Fitting a nanobody to a bacterial YciI-related protein

A site that mixes hydrocarbon with charge poses a double problem: a binder must cover the nonpolar side chains without stranding polar groups away from water. This site, on a bacterial YciI-related domain-containing protein, set leucines, valines and alanines among aspartates and lysines, beside a strand whose backbone was open to hydrogen bonding.

Target sequence: MKYLCQVWFDGAMLEAMTQEEKAELDANSLNYDKDLVDSGHMIVAQALQPPKSAVTVRVRSGELSVTDGPFAETKEALGGFILIKAKDLNEAIRVAAGIPLAKLGAIEVRPVHEFGAK

Starting nanobody sequence: QVQLQESGGGLVQAGGSLRLSCTVSGRTFFNYDIGWFRQAAGKGREFVAAMGIFFGTTYHTDSVKGRFTISKDSAKNTMYLQMNSLKPEDTAVYYCAHVFGASAKLKEFDVDNWGQGTQVTVSS

Backbone model:
Amino acid sequence: MKYLCQVWFDGAMLEAMTQEEKAELDANSLNYDKDLVDSGHMIVAQALQPPKSAVTVRVRSGELSVTDGPFAETKEALGGFILIKAKDLNEAIRVAAGIPLAKLGAIEVRPVHEFGAK
Amino acid sequence: QVQLQESGGGLVQAGGSLRLSCTVSGRTFFNYDIGWFRQAAGKGREFVAAMGIFFGTTYHTDSVKGRFTISKDSAKNTMYLQMNSLKPEDTAVYYCAHVFGASAKLKEFDVDNWGQGTQVTVSS
Repeated sequence: MKYLCQVWFDGAMLEAMTQEEKAELDANSLNYDKDLVDSGHMIVAQALQPPKSAVTVRVRSGELSVTDGPFAETKEALGGFILIKAKDLNEAIRVAAGIPLAKLGAIEVRPVHEFGAK
Repeated sequence: QVQLQESGGGLVQAGGSLRLSCTVSGRTFFNYDIGWFRQAAGKGREFVAAMGIFFGTTYHTDSVKGRFTISKDSAKNTMYLQMNSLKPEDTAVYYCAHVFGASAKLKEFDVDNWGQGTQVTVSS
């Protein structure tokens, strides 16, 4: 079964980190991605550019609206995603708990809609 | 697979500068780091510099610190190695490398995929 792990972080926390702490988090995150490739859990993982690079697009009554910034203006921001295959939700939670940013932010784990195939 | 193509090598006098480019192509389904290695004649490939993808943290081997700068242009899928104050001992074939983890301790066995290499020659 496929699960989307959405990686959320606090921008203020990131700004407060030293260069050394950022380097350690960078290395640990990529090493865990390698572990997931090696274990066969990894399907795709992409880090996103900061929220200031986002654009929000709406269409209301035929009217296009384009606004700078992310849709949700929250304390936490979406930093990336990891699409995994796991046996069940319990395994997906164990995989998500290993993502280094789980200790500093949050990982939202959501099952993917699938038709008949794993 | 990611494909890597180096360019920008050449002959330069000691004290001069060169900028190497590494253009990244192919499909990327995973996060990765890009590093630079070099190989002098009769030697193994040694780490030069790398950049972490998440925060842009840079790492340099001690002999090039303060002289070489690694940077990226995401719009062009290109990594750069700016080499200043070049010395004859910097003469080598320079390789762009796909790695799972930038650090100051990268070794040849940490590399997943290599470019073709570009020759840098620094004359006295």

All structures and effects on binding were computed, not measured. Residues are numbered sequentially along each chain, without an antibody numbering scheme.

In the starting model, the nanobody's CDR1 lay along target strand residues V44 to A47, CDR2 covered the helix around target D26, and F100 of CDR3 met target K34. Each candidate carried substitutions in the nanobody and was compared with the incumbent, the best design so far, from which it was made.

1. With F55H, in CDR2, the nanobody was predicted to bind far worse. The phenylalanine had rested against target L14, K22, L25 and D26, with its backbone hydrogen-bonded to D26, whereas the histidine variant could not be placed reliably. A smaller, more polar ring was probably a poor match for the leucines. The starting design remained the incumbent.

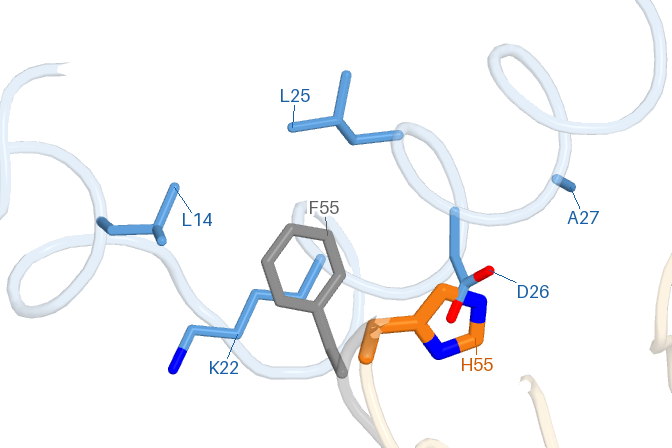
F55H is laid onto the earlier pose near target L14, K22, L25 and D26, with the old side chain gray, the new one orange and target residues blue. In every panel, a dashed line is a polar contact in that particular model; the text follows the consensus of the predictions, so the two can differ.

2. F30Y/T57F gave a better predicted binder. In CDR1, Y30 kept the phenylalanine's contacts with target V37 and M42 but lost V44. In CDR2, threonine had reached only target A23, while F57 also spread over Q19 and K22. Covering the methylene groups of these long polar side chains may have outweighed the loss of the hydrogen bond from binder F55 to target D26, although neither substitution was tested alone. Both were carried forward.

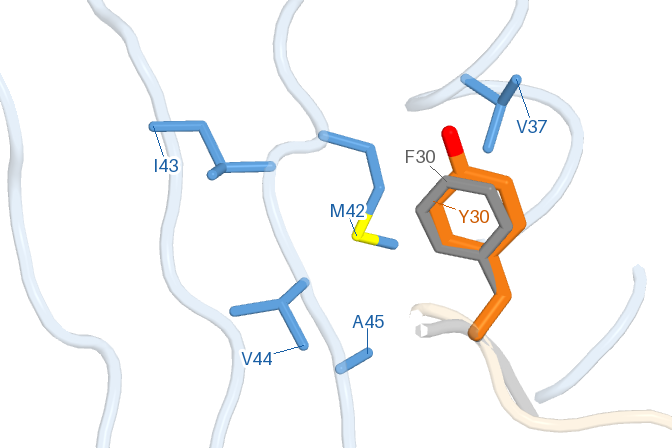
F30Y is shown with target V37, M42 and V44.

3. The modelled interaction became weaker with G52L/G101R. Both glycines had only skimmed the target. Now L52 in CDR2 lay against target A23 and D26, while R101 in CDR3 formed a salt bridge with target D26, touched A27 and made hydrogen bonds to target N31 and the A23 backbone. Binder T28, however, lost its backbone hydrogen bond to target Q46. The added contacts did not explain the decline, which may have reflected loop strain or the cost of stripping water from charged groups. Neither substitution was kept.

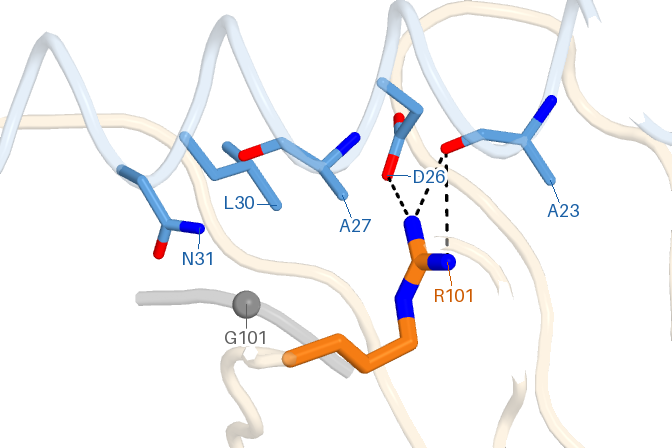
G101R is shown with target A23, D26, A27 and N31.

4. F29K, in CDR1, was predicted to bind better. The phenylalanine's contact with target V44 disappeared, but the backbone hydrogen bond to target A45 survived. No new contact accounted for the gain. Possibly this position worked mainly through its backbone, and lysine suited a partly exposed location. This candidate became the incumbent.

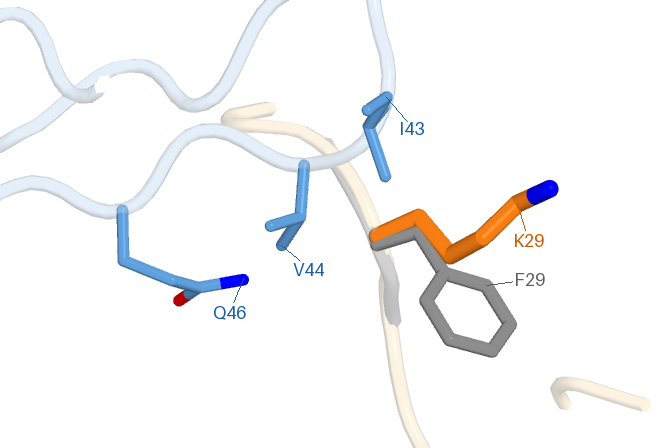
F29K appears beside target I43, V44 and Q46.

5. N31D/F55L was a poorer predicted binder. In CDR1, D31 preserved the asparagine's contact with target Q46 and its hydrogen bond to the A47 backbone, but brought a negative charge near target D33. L55 still met target K22, L25 and D26, yet fell short of L14. Contacts also shifted elsewhere: binder T58 gained a backbone hydrogen bond to target Q19, for example, while binder T28 lost its bond to Q46. Either charge repulsion or shorter reach could have been responsible, and the incumbent stood.

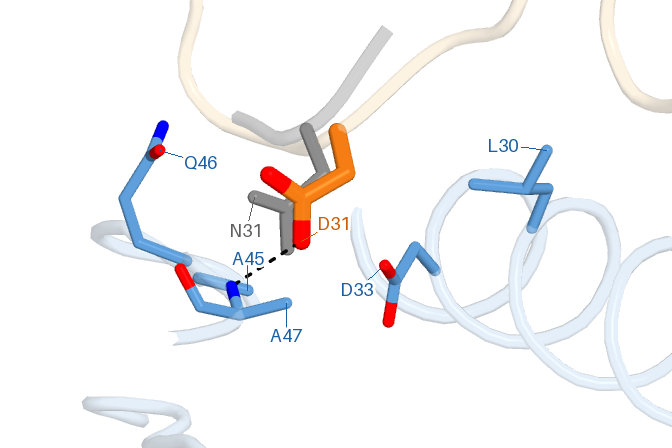
N31D is shown with target D33, Q46 and A47.

6. The modelled interface deteriorated sharply with K29W/Y30A. Binder K29 had held target A45 through its backbone and Y30 had covered target V37 and M42, but the candidate had no dependable binding geometry. Alanine could hardly cover that hydrophobic patch, and tryptophan may have crowded the strand. The two effects could not be separated, and the pair was discarded.

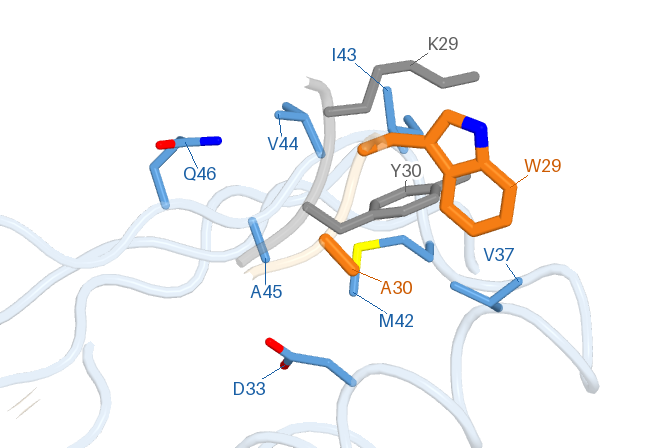
K29W and Y30A are drawn with target V37, M42, V44 and A45.

7. K29F/G101L was expected to hurt binding greatly. No convincing complex emerged to compare with the incumbent, in which binder K29 bonded to the target A45 backbone and G101 just brushed target L30. Restoring F29 undid an earlier gain, but the larger size of this loss suggested that leucine at 101 also cost something, perhaps room or flexibility in CDR3. The incumbent was retained.

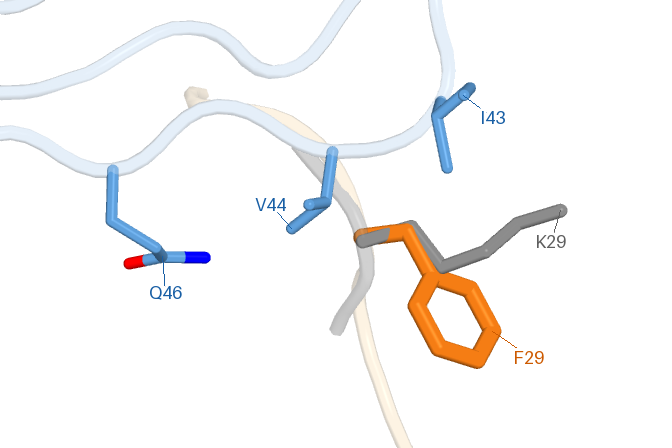
K29F appears beside target I43, V44 and Q46.

8. F54Y/F55K was predicted to bind much worse. In the incumbent, F54 lay against target D26, L30 and A47, and F55 against target L14, K22, L25 and D26. The candidate's position on the target was uncertain. Adding a hydroxyl and a charge plausibly made this nonpolar part of CDR2 harder to bury, though neither could be blamed alone. Both phenylalanines stayed.

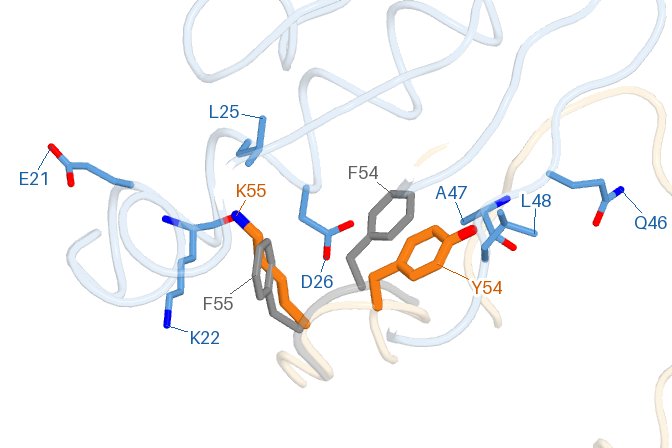
F54Y and F55K are laid onto the earlier pose near target K22, L25, D26 and A47.

9. With K29T/G101Y, the modelled interaction became far weaker. The model was too uncertain to show what became of the backbone bond from binder position 29 to target A45, or the slight contact between position 101 and target L30. Every larger residue tried in place of G101 had accompanied a loss, which hinted at limited space. Each had come with another substitution, however, and here the branched threonine might have disturbed CDR1. The candidate was dropped.

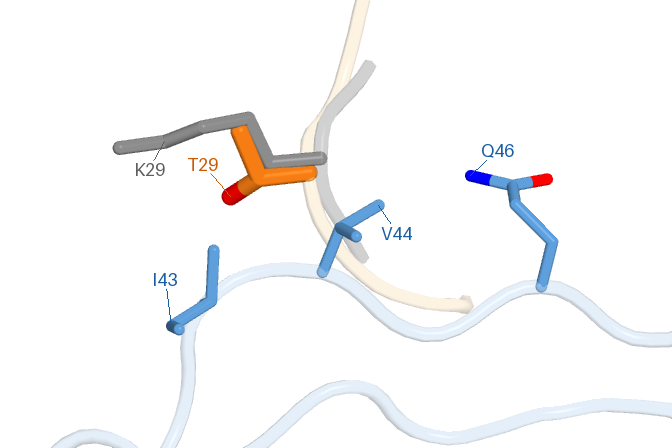
K29T is shown with target I43, V44 and Q46.

10. I53Y, in CDR2, produced a far poorer predicted binder. Isoleucine had made only glancing contact with target D26 and L30, and the tyrosine variant found no reliable placement. Since there was little direct contact to lose, the larger ring may instead have disrupted the loop that presented binder F54 and F55. I53 was kept.

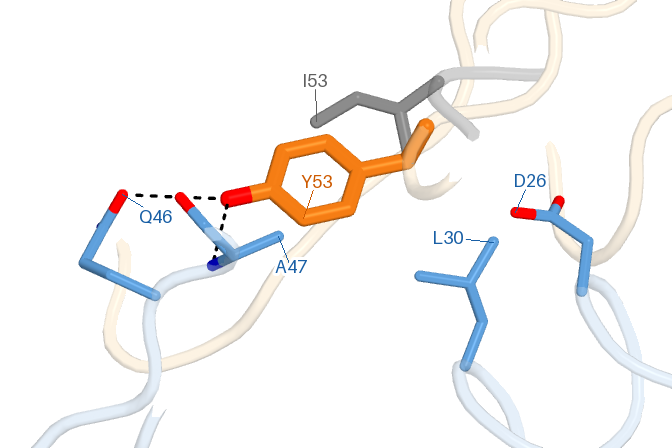
I53Y is drawn with target D26, L30, Q46 and A47.

11. Y32F, in CDR1, was predicted to bind far worse. Tyrosine and phenylalanine each only grazed target L30, so the contacts did not explain the result. The missing hydroxyl may have supported the nanobody's own loop structure. The incumbent was unchanged.

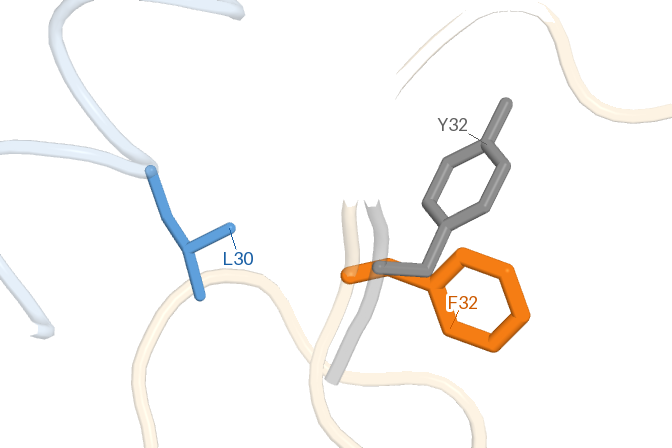
Y32F appears next to target L30.

12. Y30F/F57T weakened the modelled interaction. Either ring at binder position 30 covered target V37 and M42, but T57 gave up target Q19 and K22 and kept only A23. Binder F54 regained contact with target S29, and F55 its backbone hydrogen bond to D26, without making up the difference. This reversal of candidate 2 supported the value of the pair, with the contacts pointing tentatively to position 57. Y30 and F57 remained.

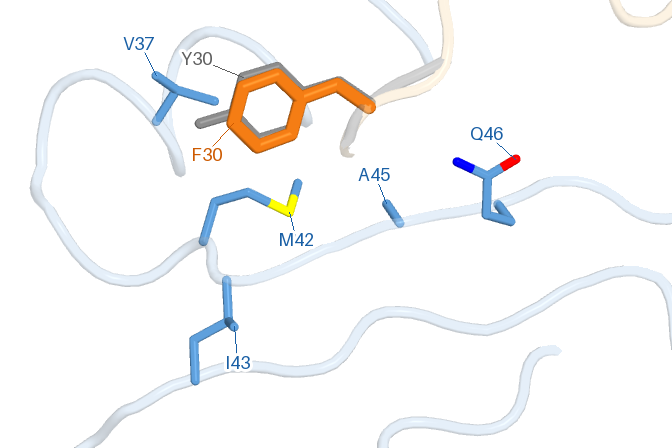
Y30F is shown with target V37 and M42.

13. The modelled interface deteriorated severely with Y32W. The tyrosine had scarcely reached target L30, yet the tryptophan variant could not be positioned with confidence. Both a smaller and a larger aromatic residue had now fared badly, suggesting that tyrosine's particular shape and hydroxyl mattered. Y32 was retained.

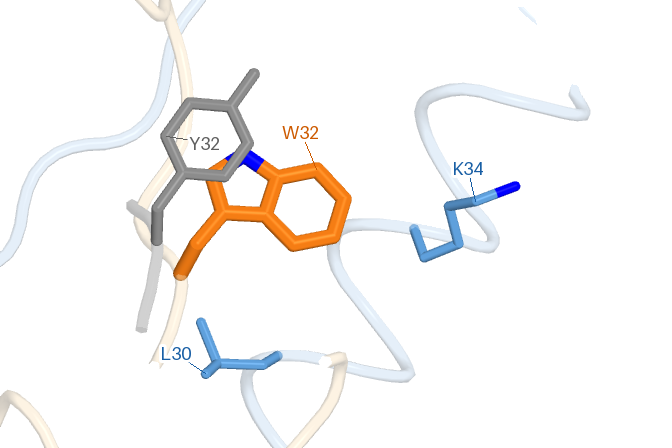
Y32W is drawn with target L30 and K34.

14. F57R was expected to hurt binding substantially. The phenylalanine had lain across target Q19, K22 and A23, and no trustworthy arrangement was found with arginine. Exchanging a nonpolar ring for a flexible cation probably sacrificed packing and may have introduced repulsion from target K22. The substitution was rejected.

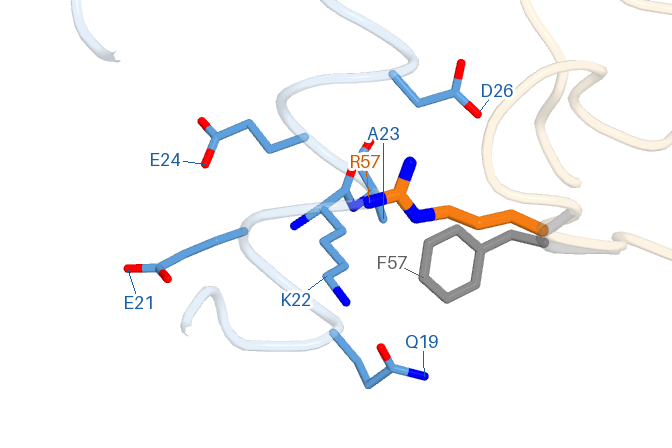
F57R is laid onto the earlier pose near target Q19, K22 and A23.

15. F54Y/Y59P was a much poorer predicted binder. F54 had contacted target D26, L30 and A47, while Y59 lightly touched target A23; the candidate's contacts could not be assigned reliably. Both candidates containing Y54 had suffered large losses, consistent with a poorly accommodated hydroxyl. Proline, however, removes a backbone hydrogen-bond donor and could itself have distorted the end of CDR2. The incumbent stood.

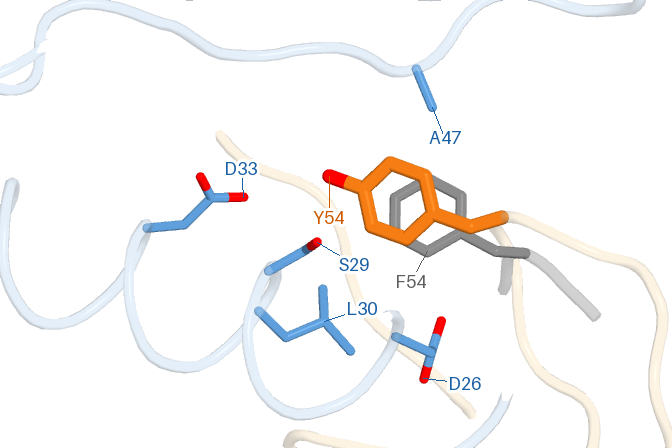
F54Y is shown with target D26, S29, L30 and A47.

16. The modelled interface improved with G52L/F100I. L52 settled against target A23 and D26, where glycine had made almost no contact. I100 only brushed target L30 and K34, giving up the phenylalanine's packing against K34 and V37. Elsewhere, binder K29 gained contact with target V44 and a backbone hydrogen bond to Q46, and binder N31 bonded to target D33. Binder F55 lost target K22, L25 and D26. The interface thus appeared to have resettled as a whole. G52L had also been part of the weaker candidate 3, so its effect may have depended on context, and neither substitution could take sole credit. Both were kept.

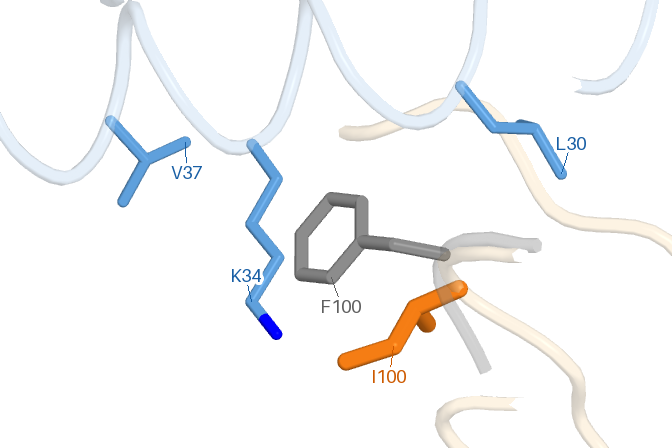
F100I is drawn with target L30, K34 and V37.

Candidate 16 was the best design overall, carrying F29K/F30Y/G52L/T57F/F100I. It was predicted to bind far better than the starting nanobody, with moderate confidence in the modelled interface.

Final nanobody sequence: QVQLQESGGGLVQAGGSLRLSCTVSGRTKYNYDIGWFRQAAGKGREFVAAMLIFFGFTYHTDSVKGRFTISKDSAKNTMYLQMNSLKPEDTAVYYCAHVIGASAKLKEFDVDNWGQGTQVTVSS

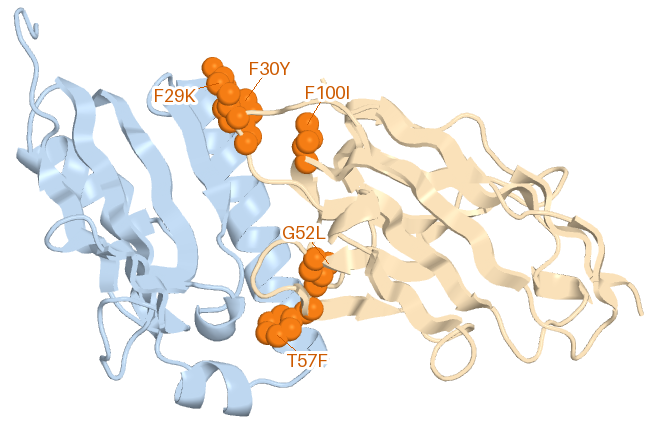
The whole final complex is shown with the target pale blue, the binder pale orange and the side chains that differ from the start as orange spheres.

Along the target's strand, the predictions favored hydrogen bonding from CDR1. The backbones of binder T28, K29 and N31 engaged target A45 and Q46, while the neutral amide of binder N31 bonded to target D33 and the A47 backbone. Lysine was preferred to phenylalanine at binder position 29, and an aromatic ring at 30 covered target V37 and M42.

Over the helices, the predictions favored a hydrophobic CDR2. In the final model, binder L52 met target A23 and D26; F54 met target D26, S29, L30 and A47; F55 met target F9, L14 and L101; and F57 met target L14 and K22. Charged groups also found partners, as the backbones of binder I53 and F54 bonded to target D26, and binder D110 formed a salt bridge with target K34.

The predictions argued most directly against histidine at binder position 55, arginine at 57, and the aromatic replacements tried for Y32 and I53, whose side chains mattered despite little contact. Paired substitutions gave weaker evidence against a small residue at 30, a negative charge at 31, a hydroxyl at 54 and bulk at 101, while position 100 did not need a ring when L52 was present. The favored binder combined nonpolar coverage of the helices with hydrogen bonds to the strand, and left the apparent supports of its loops intact.